Interviewer: The target is a winged helix-turn-helix domain-containing protein from Paenibacillus macerans: MKNDLPCALSHSEILLLTRLTENLGHIVRYNELLSVLFTEISVSDLQVYISRLRKKIEENPRKPKYLISIKGIGYMLMANRK

The starting antibody Fv, numbered sequentially along each chain, is: VH: QVQLQQPGTDLVKPGASVKLSCKASGYTFTDYYMHWVKQRPGQGLEWIGNILPETDRVNQNEKFKNKATLTVDKSSSTAYMHLSSLTSEDSAVYYCAIKRRPGDYWGQGTTLTVSS VL: DIVMTQSQKFMSTSVGDRVSVTCKASQNIQSQLAWYQQKPGQSPKALIYSASNRASGVPDRFTGSGSGTDFTLTISDVQSEDLTEYFCEQSYDSSRTFGGGTKLEIK

Predicted structure:
Amino acid sequence: MKNDLPCALSHSEILLLTRLTENLGHIVRYNELLSVLFTEISVSDLQVYISRLRKKIEENPRKPKYLISIKGIGYMLMANRK
Amino acid sequence: QVQLQQPGTDLVKPGASVKLSCKASGYTFTDYYMHWVKQRPGQGLEWIGNILPETDRVNQNEKFKNKATLTVDKSSSTAYMHLSSLTSEDSAVYYCAIKRRPGDYWGQGTTLTVSS
Amino acid sequence: DIVMTQSQKFMSTSVGDRVSVTCKASQNIQSQLAWYQQKPGQSPKALIYSASNRASGVPDRFTGSGSGTDFTLTISDVQSEDLTEYFCEQSYDSSRTFGGGTKLEIK
Repeated sequence: MKNDLPCALSHSEILLLTRLTENLGHIVRYNELLSVLFTEISVSDLQVYISRLRKKIEENPRKPKYLISIKGIGYMLMANRK
Repeated sequence: QVQLQQPGTDLVKPGASVKLSCKASGYTFTDYYMHWVKQRPGQGLEWIGNILPETDRVNQNEKFKNKATLTVDKSSSTAYMHLSSLTSEDSAVYYCAIKRRPGDYWGQGTTLTVSS
Repeated sequence: DIVMTQSQKFMSTSVGDRVSVTCKASQNIQSQLAWYQQKPGQSPKALIYSASNRASGVPDRFTGSGSGTDFTLTISDVQSEDLTEYFCEQSYDSSRTFGGGTKLEIK
């Protein structure tokens, strides 16, 4: 990862991924994810940050395998599949 | 050391357009929404909209949909708000701001006067 | 849009008093509510975020409380510099809205 600067995670993405990884395989609710950020945003704005994160960790961001939406509830990071 | 620099005043004629600027420094410009807020003399605060510089995602108050256009220049860390078809109702102080815990940062505001 | 109502535009108080400024949301916004102070001729200053957390450098006499639709900013031991204007703002919706403001005046 040291040599992949264009793929580096932003500070907000690191905060979100860290909380999701700490709860691997479990739903993390919207308000818990919002609480780790250094800014106040809506749930729809959170989707923008999740989309950015998917572009960096998913093979196909439009069909995510690892970072899953649980509609109306939150997000879940699945165990590593590649 | 976060700073948002805005020009202090601008005077324009009715019917014209103006592009207000907000130059940011001291933080990662692309990771935070830049907000724009209007305040007419003696009046309250009115949220205009925001923009996320990395994606150009805009959220906007429907009242300002046809009045204000929000853009950014990532290379200069500058946010812009273009106001069109100016009337006396547009005479106000316009703030840019970012919301960043444990506080937020506001520009000093640009006083726009629309006068014939 | 979510309407934020500060029902009292003006409130009279005295130095040393305890005063509460209220803000009501038109729908449940959970705890996504901030309070701002604005002195004449100055930019707004954040006091409270997420309904109850004080922003950096904000004195302990400012406390925020509430959730859902009803929110309160309480100022204990009012100081002369506190006699200015206060706004609430919701961040629950991407189209943010401010309350109309409440100005504290000397009695």

Designer: All structures and binding changes here are computed predictions, not laboratory measurements.

Interviewer: What happens with heavy Arg57 to His and heavy Val58 to Ile?

Designer: The mutant comes out ahead in the prediction and becomes the best design so far. In CDR-H2, His57 rests against the target's Val48 as arginine did, while Ile58 makes no lasting contact. A compact, mostly neutral ring may suit that hydrophobic spot, but the changes can't be separated.

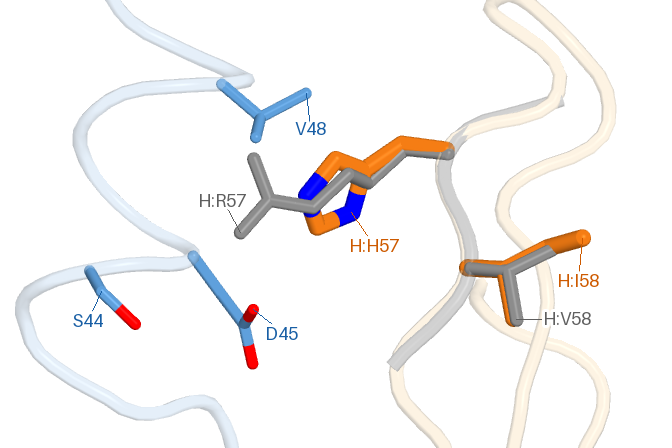
Heavy Arg57 to His and Val58 to Ile near target Ser44, Asp45 and Val48, with old side chains gray, new ones orange and the target blue. Only one of the repeated predictions is pictured each time, with dashes for its possible hydrogen bonds; a bond that most other predictions lack is treated as absent in the text.

Interviewer: And heavy Glu54 to Asp with light Ser95 to Thr?

Designer: This ranks higher, so both carry forward. Heavy Glu54 only leaned on the target's Arg52; the shorter Asp adds a salt bridge. Light position 95 stays clear of the target, but neighboring Arg96 gains a bridge to target Asp45. Either charge pair could help.

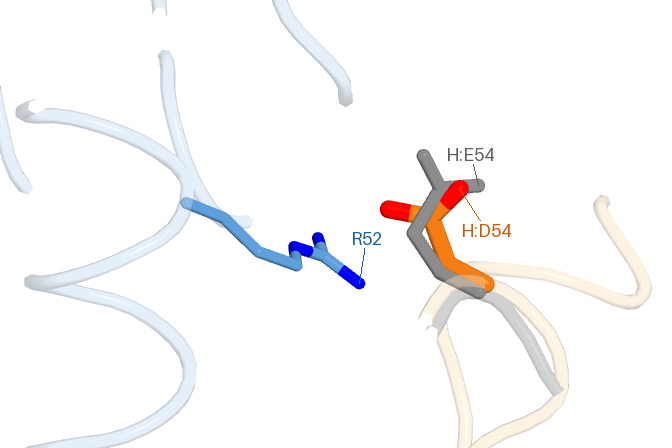
Heavy Glu54 to Asp beside target Arg52.

Interviewer: What about heavy Leu52 to His and heavy Arg100 to Trp?

Designer: The predicted effect is negative. His52 keeps leucine's contact with target Tyr49 and also reaches Val48 and Arg52, while Trp100 presses on target Phe38, which arginine only grazed. However, light Arg96 loses its salt bridge and heavy Thr30 its backbone hydrogen bond to target Arg52, perhaps outweighing the gains.

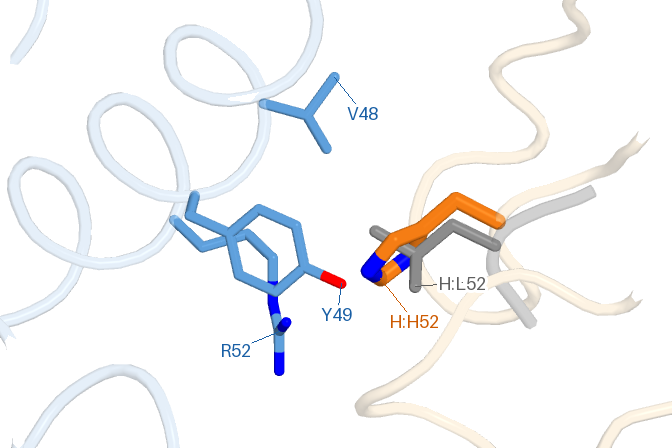
Heavy Leu52 to His with target Val48, Tyr49 and Arg52.

Interviewer: Suppose we take heavy Asp31 to Tyr and light Gln32 to Arg?

Designer: That is predicted to be very damaging, with no reliable binding arrangement to inspect. In CDR-H1, Asp31 hydrogen-bonded to target Ser10 and Ser12 and paired with Arg52; light Gln32 bonded to the backbone of target Ile41. Bulkier replacements may disrupt either site.

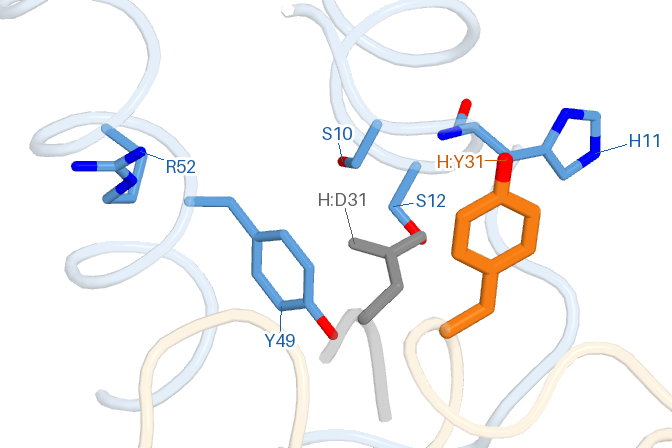
Heavy Asp31 to Tyr near target Ser10, Ser12 and Arg52.

Interviewer: How about heavy Leu52 to Asp and heavy Thr55 to Asp?

Designer: It falls far behind in the prediction. Both aspartates form salt bridges with target Arg52, replacing packing against Tyr49 and Arg52, while heavy Asp31 loses hydrogen bonds. With heavy Asp31 and Asp54 already serving that arginine, extra acids probably crowd like charges together.

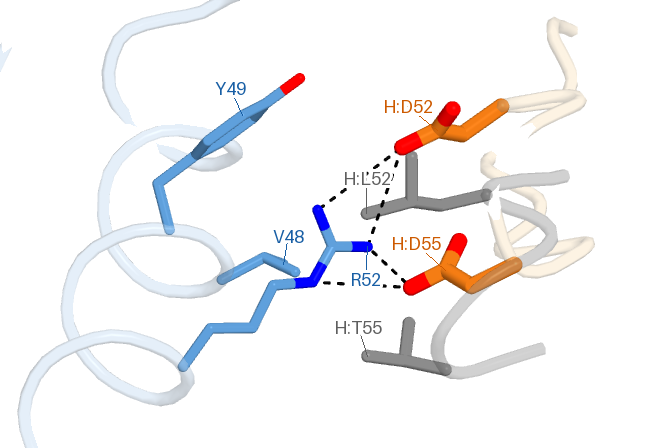
Heavy Leu52 to Asp and Thr55 to Asp around target Tyr49 and Arg52.

Interviewer: And heavy Arg100 to Ile with light Asp93 to Asn?

Designer: They are predicted to be tolerated, ranking about level, and aren't kept. Before and after, these positions merely brush target Phe38 and Ser42, respectively, which may be why losing their charges matters little.

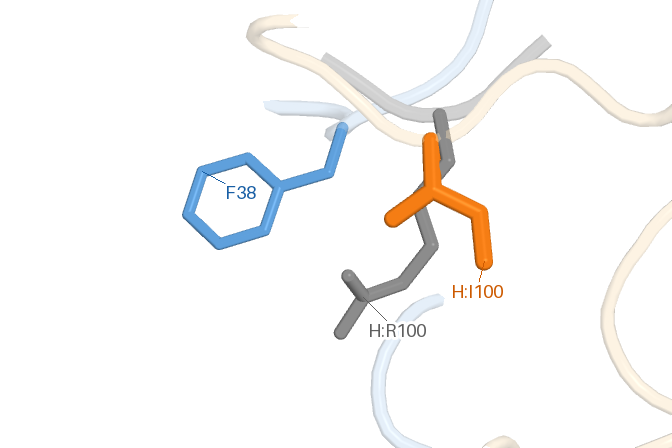
Heavy Arg100 to Ile beside target Phe38.

Interviewer: What do heavy Asp31 to Glu and heavy Arg101 to Leu do?

Designer: They make a poorer predicted binder. Glu31 retains aspartate's bonds. In CDR-H3, Leu101 lies against target residues Phe38 through Glu40, but gives up arginine's salt bridge to Glu40 and hydrogen bonds to the Ser35 and Leu37 backbone. That polar loss is a plausible cause.

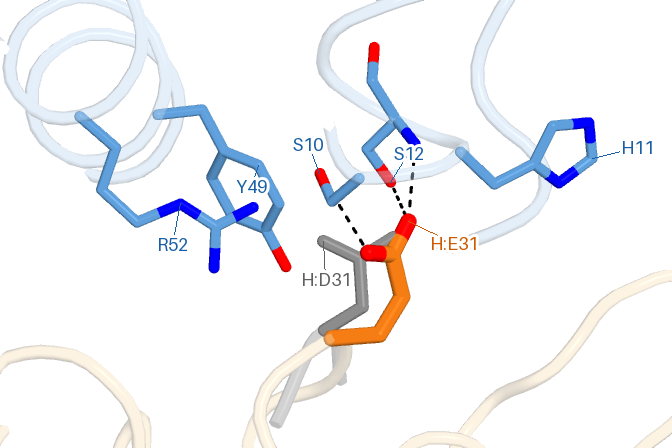
Heavy Asp31 to Glu near target Ser10, Ser12 and Arg52.

Interviewer: And heavy His57 to Leu with heavy Arg101 to Asn?

Designer: The mutant ranks much lower. Leu57 still meets target Val48. Asn101 hydrogen-bonds to target Glu40 but loses the charge pairing and the bonds to Ser35 and Leu37, again suggesting that arginine's reach and charge matter.

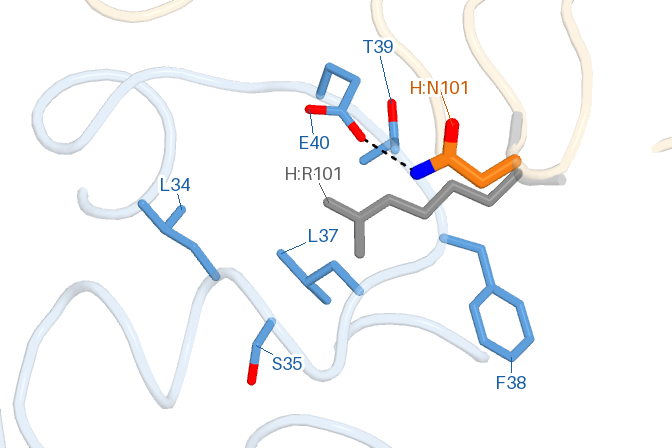
Heavy Arg101 to Asn beside target Ser35, Leu37, Phe38 and Glu40.

Interviewer: What follows from heavy His57 to Lys and light Gln32 to Val?

Designer: The predicted effect is strongly negative, and no dependable pose emerges. Valine's side chain can't replace glutamine's hydrogen bond to target Ile41, and lysine would bring charge beside target Val48. Either might be responsible.

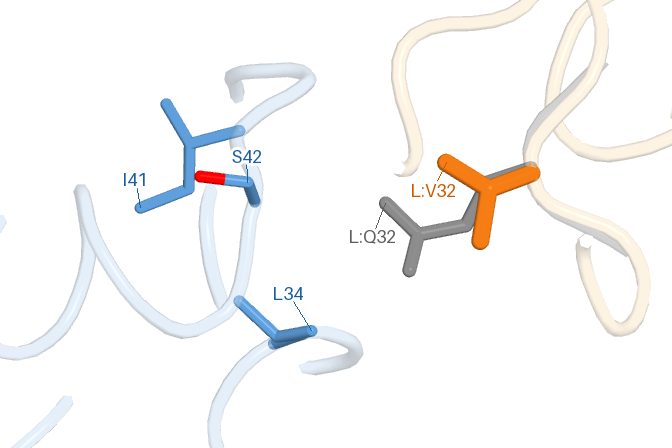
Light Gln32 to Val, overlaid on the earlier design's pose, near target Leu34, Ile41 and Ser42.

Interviewer: How about heavy Thr55 to Val and heavy Arg100 to Lys?

Designer: This is a better predicted binder and becomes the best design so far. Val55 sits against target Arg52 as threonine did, and Lys100 still just skims target Phe38. Swapping a hydroxyl for a methyl may suit the target arginine's hydrocarbon stem, though the contacts show no clear cause.

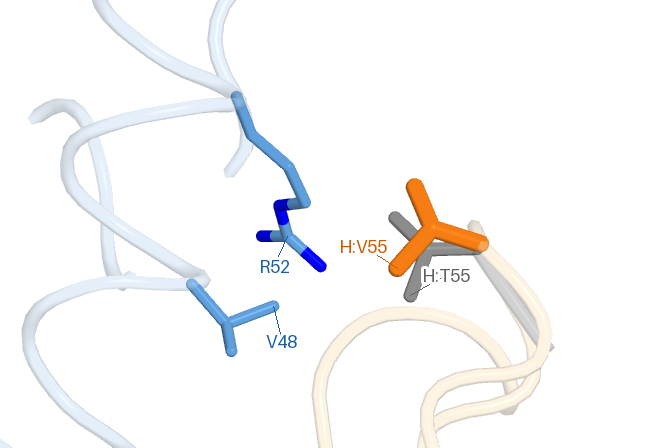
Heavy Thr55 to Val with target Val48 and Arg52.

Interviewer: And heavy Asp54 to Gly with light Ser94 to Gly?

Designer: That comes out far behind in the prediction. Gly54 loses contact with target Arg52, and heavy Asp31 loses its bridge there too. Light position 94 leaves the vicinity of target Ser42, Ser44 and Asp45 for a backbone bond to Asn31, suggesting the antibody shifts once those side chains go.

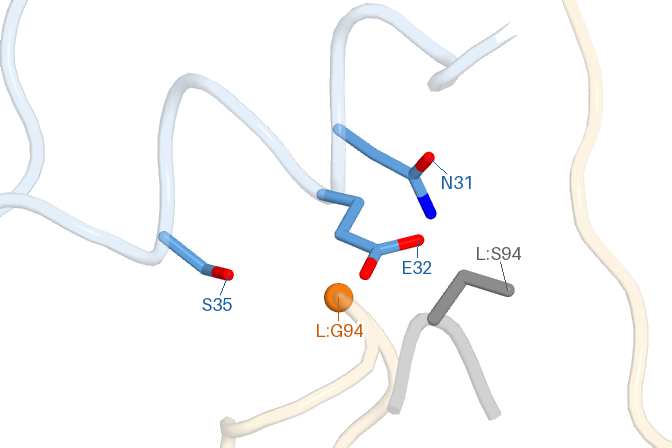
Light Ser94 to Gly near target Asn31, Glu32 and Ser35, with the old binder overlaid on the new pose.

Interviewer: What about heavy His57 to Arg and light Thr95 to Pro?

Designer: It ranks far lower. Arg57 still touches target Val48 and Pro95 stays off the target, but light Arg96 loses its bridge to target Asp45. Proline may distort CDR-L3, or arginine may fit less well.

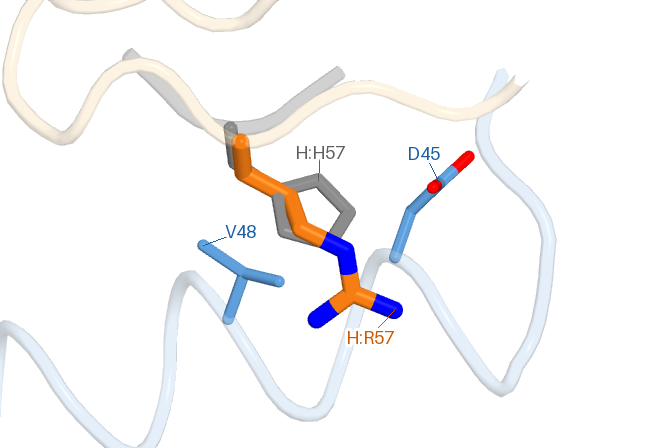
Heavy His57 to Arg near target Asp45 and Val48.

Interviewer: And heavy Asp31 to Glu with light Ser94 to Tyr?

Designer: The pair is predicted to be highly damaging. Glu31 keeps its bonds to target Ser12 but loses those to Ser10 and Arg52. Tyr94 makes only glancing contact, like serine, while light Arg96 loses its bond to the target Glu40 backbone. The larger residues may unsettle both sites.

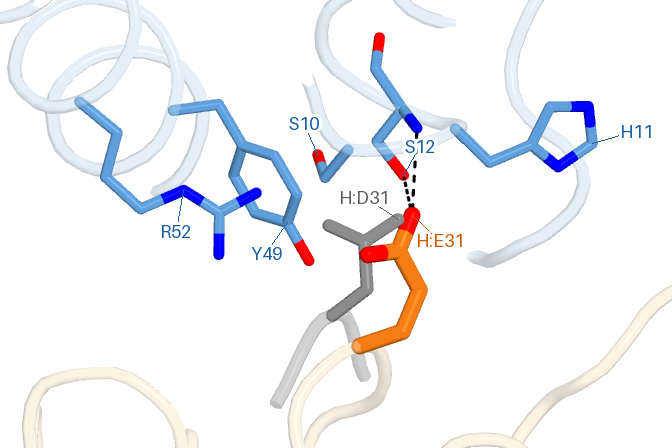
Heavy Asp31 to Glu with target Ser10, Ser12 and Arg52.

Interviewer: What of heavy Val55 to Ile and heavy Asn59 to Arg?

Designer: The predicted effect is negative. Ile55 still rests on target Arg52. Arg59 trades asparagine's hydrogen bond to target Asp45 for a salt bridge and adds a bond to Ser44. These apparent gains don't explain the drop.

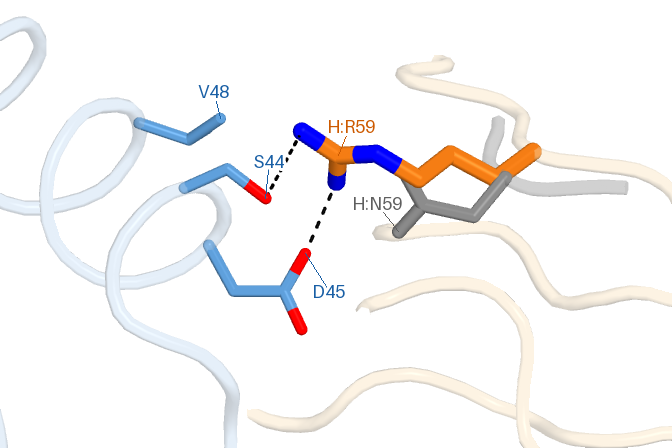
Heavy Asn59 to Arg beside target Ser44 and Asp45.

Interviewer: And heavy Asp31 to Glu with light Asp93 to Ser?

Designer: It ranks lower. Light position 93 stays at the fringe of target Ser42. Glu31 gains contact with target His11 but loses the Arg52 salt bridge, so aspartate's shorter length probably fits better.

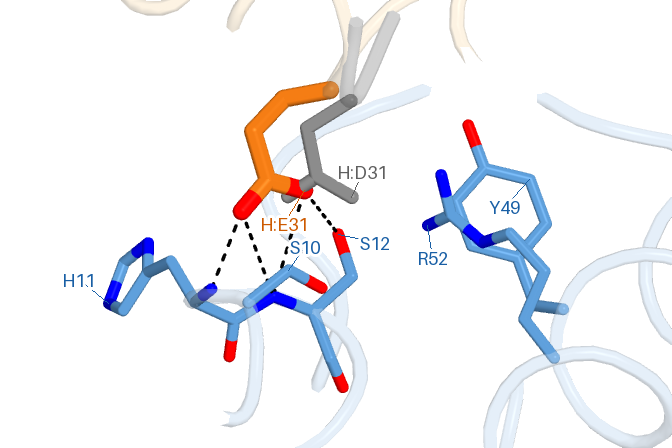
Heavy Asp31 to Glu near target Ser10, His11, Ser12 and Arg52.

Interviewer: Which design is best overall?

Designer: The one with heavy Asp54, Val55, His57, Ile58 and Lys100, plus light Thr95. It is a far better predicted binder than the start, with a confidently modelled interface: VH: QVQLQQPGTDLVKPGASVKLSCKASGYTFTDYYMHWVKQRPGQGLEWIGNILPDVDHINQNEKFKNKATLTVDKSSSTAYMHLSSLTSEDSAVYYCAIKKRPGDYWGQGTTLTVSS VL: DIVMTQSQKFMSTSVGDRVSVTCKASQNIQSQLAWYQQKPGQSPKALIYSASNRASGVPDRFTGSGSGTDFTLTISDVQSEDLTEYFCEQSYDSTRTFGGGTKLEIK

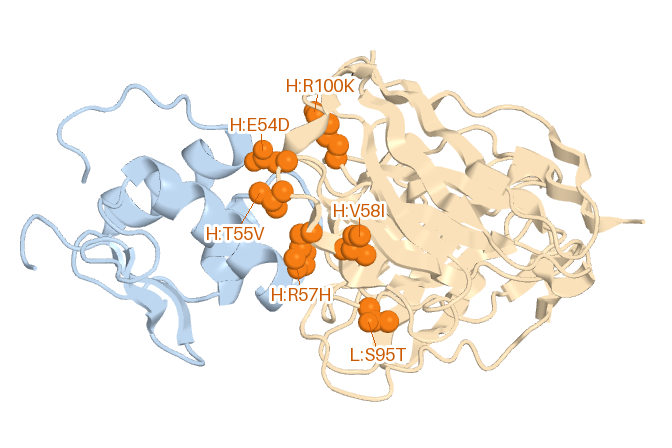
The final complex, target pale blue and binder pale orange, with side chains that differ from the start as orange spheres.

Interviewer: What does this target want from a binder?

Designer: The predictions favor short acids at heavy 31 and 54 around target Arg52, with Asp31 also bonding to Ser10 and Ser12. They favor hydrophobic cover from heavy Tyr33, Leu52 and Val55 over target Tyr49 and Arg52, and heavy His57 against Val48. Heavy Arg101 and light Arg96 pair with target Glu40 and Asp45, while the amides of heavy Asn59 and light Gln32 bond to target Asp45 and the Ile41 backbone.

Heavy 100 and light 93 look more forgiving. Although the changes came in pairs, the predictions argue against enlarging heavy 31, replacing heavy Arg101 or light Gln32, crowding more acids around target Arg52, and putting glycine or proline in the loop positions tried.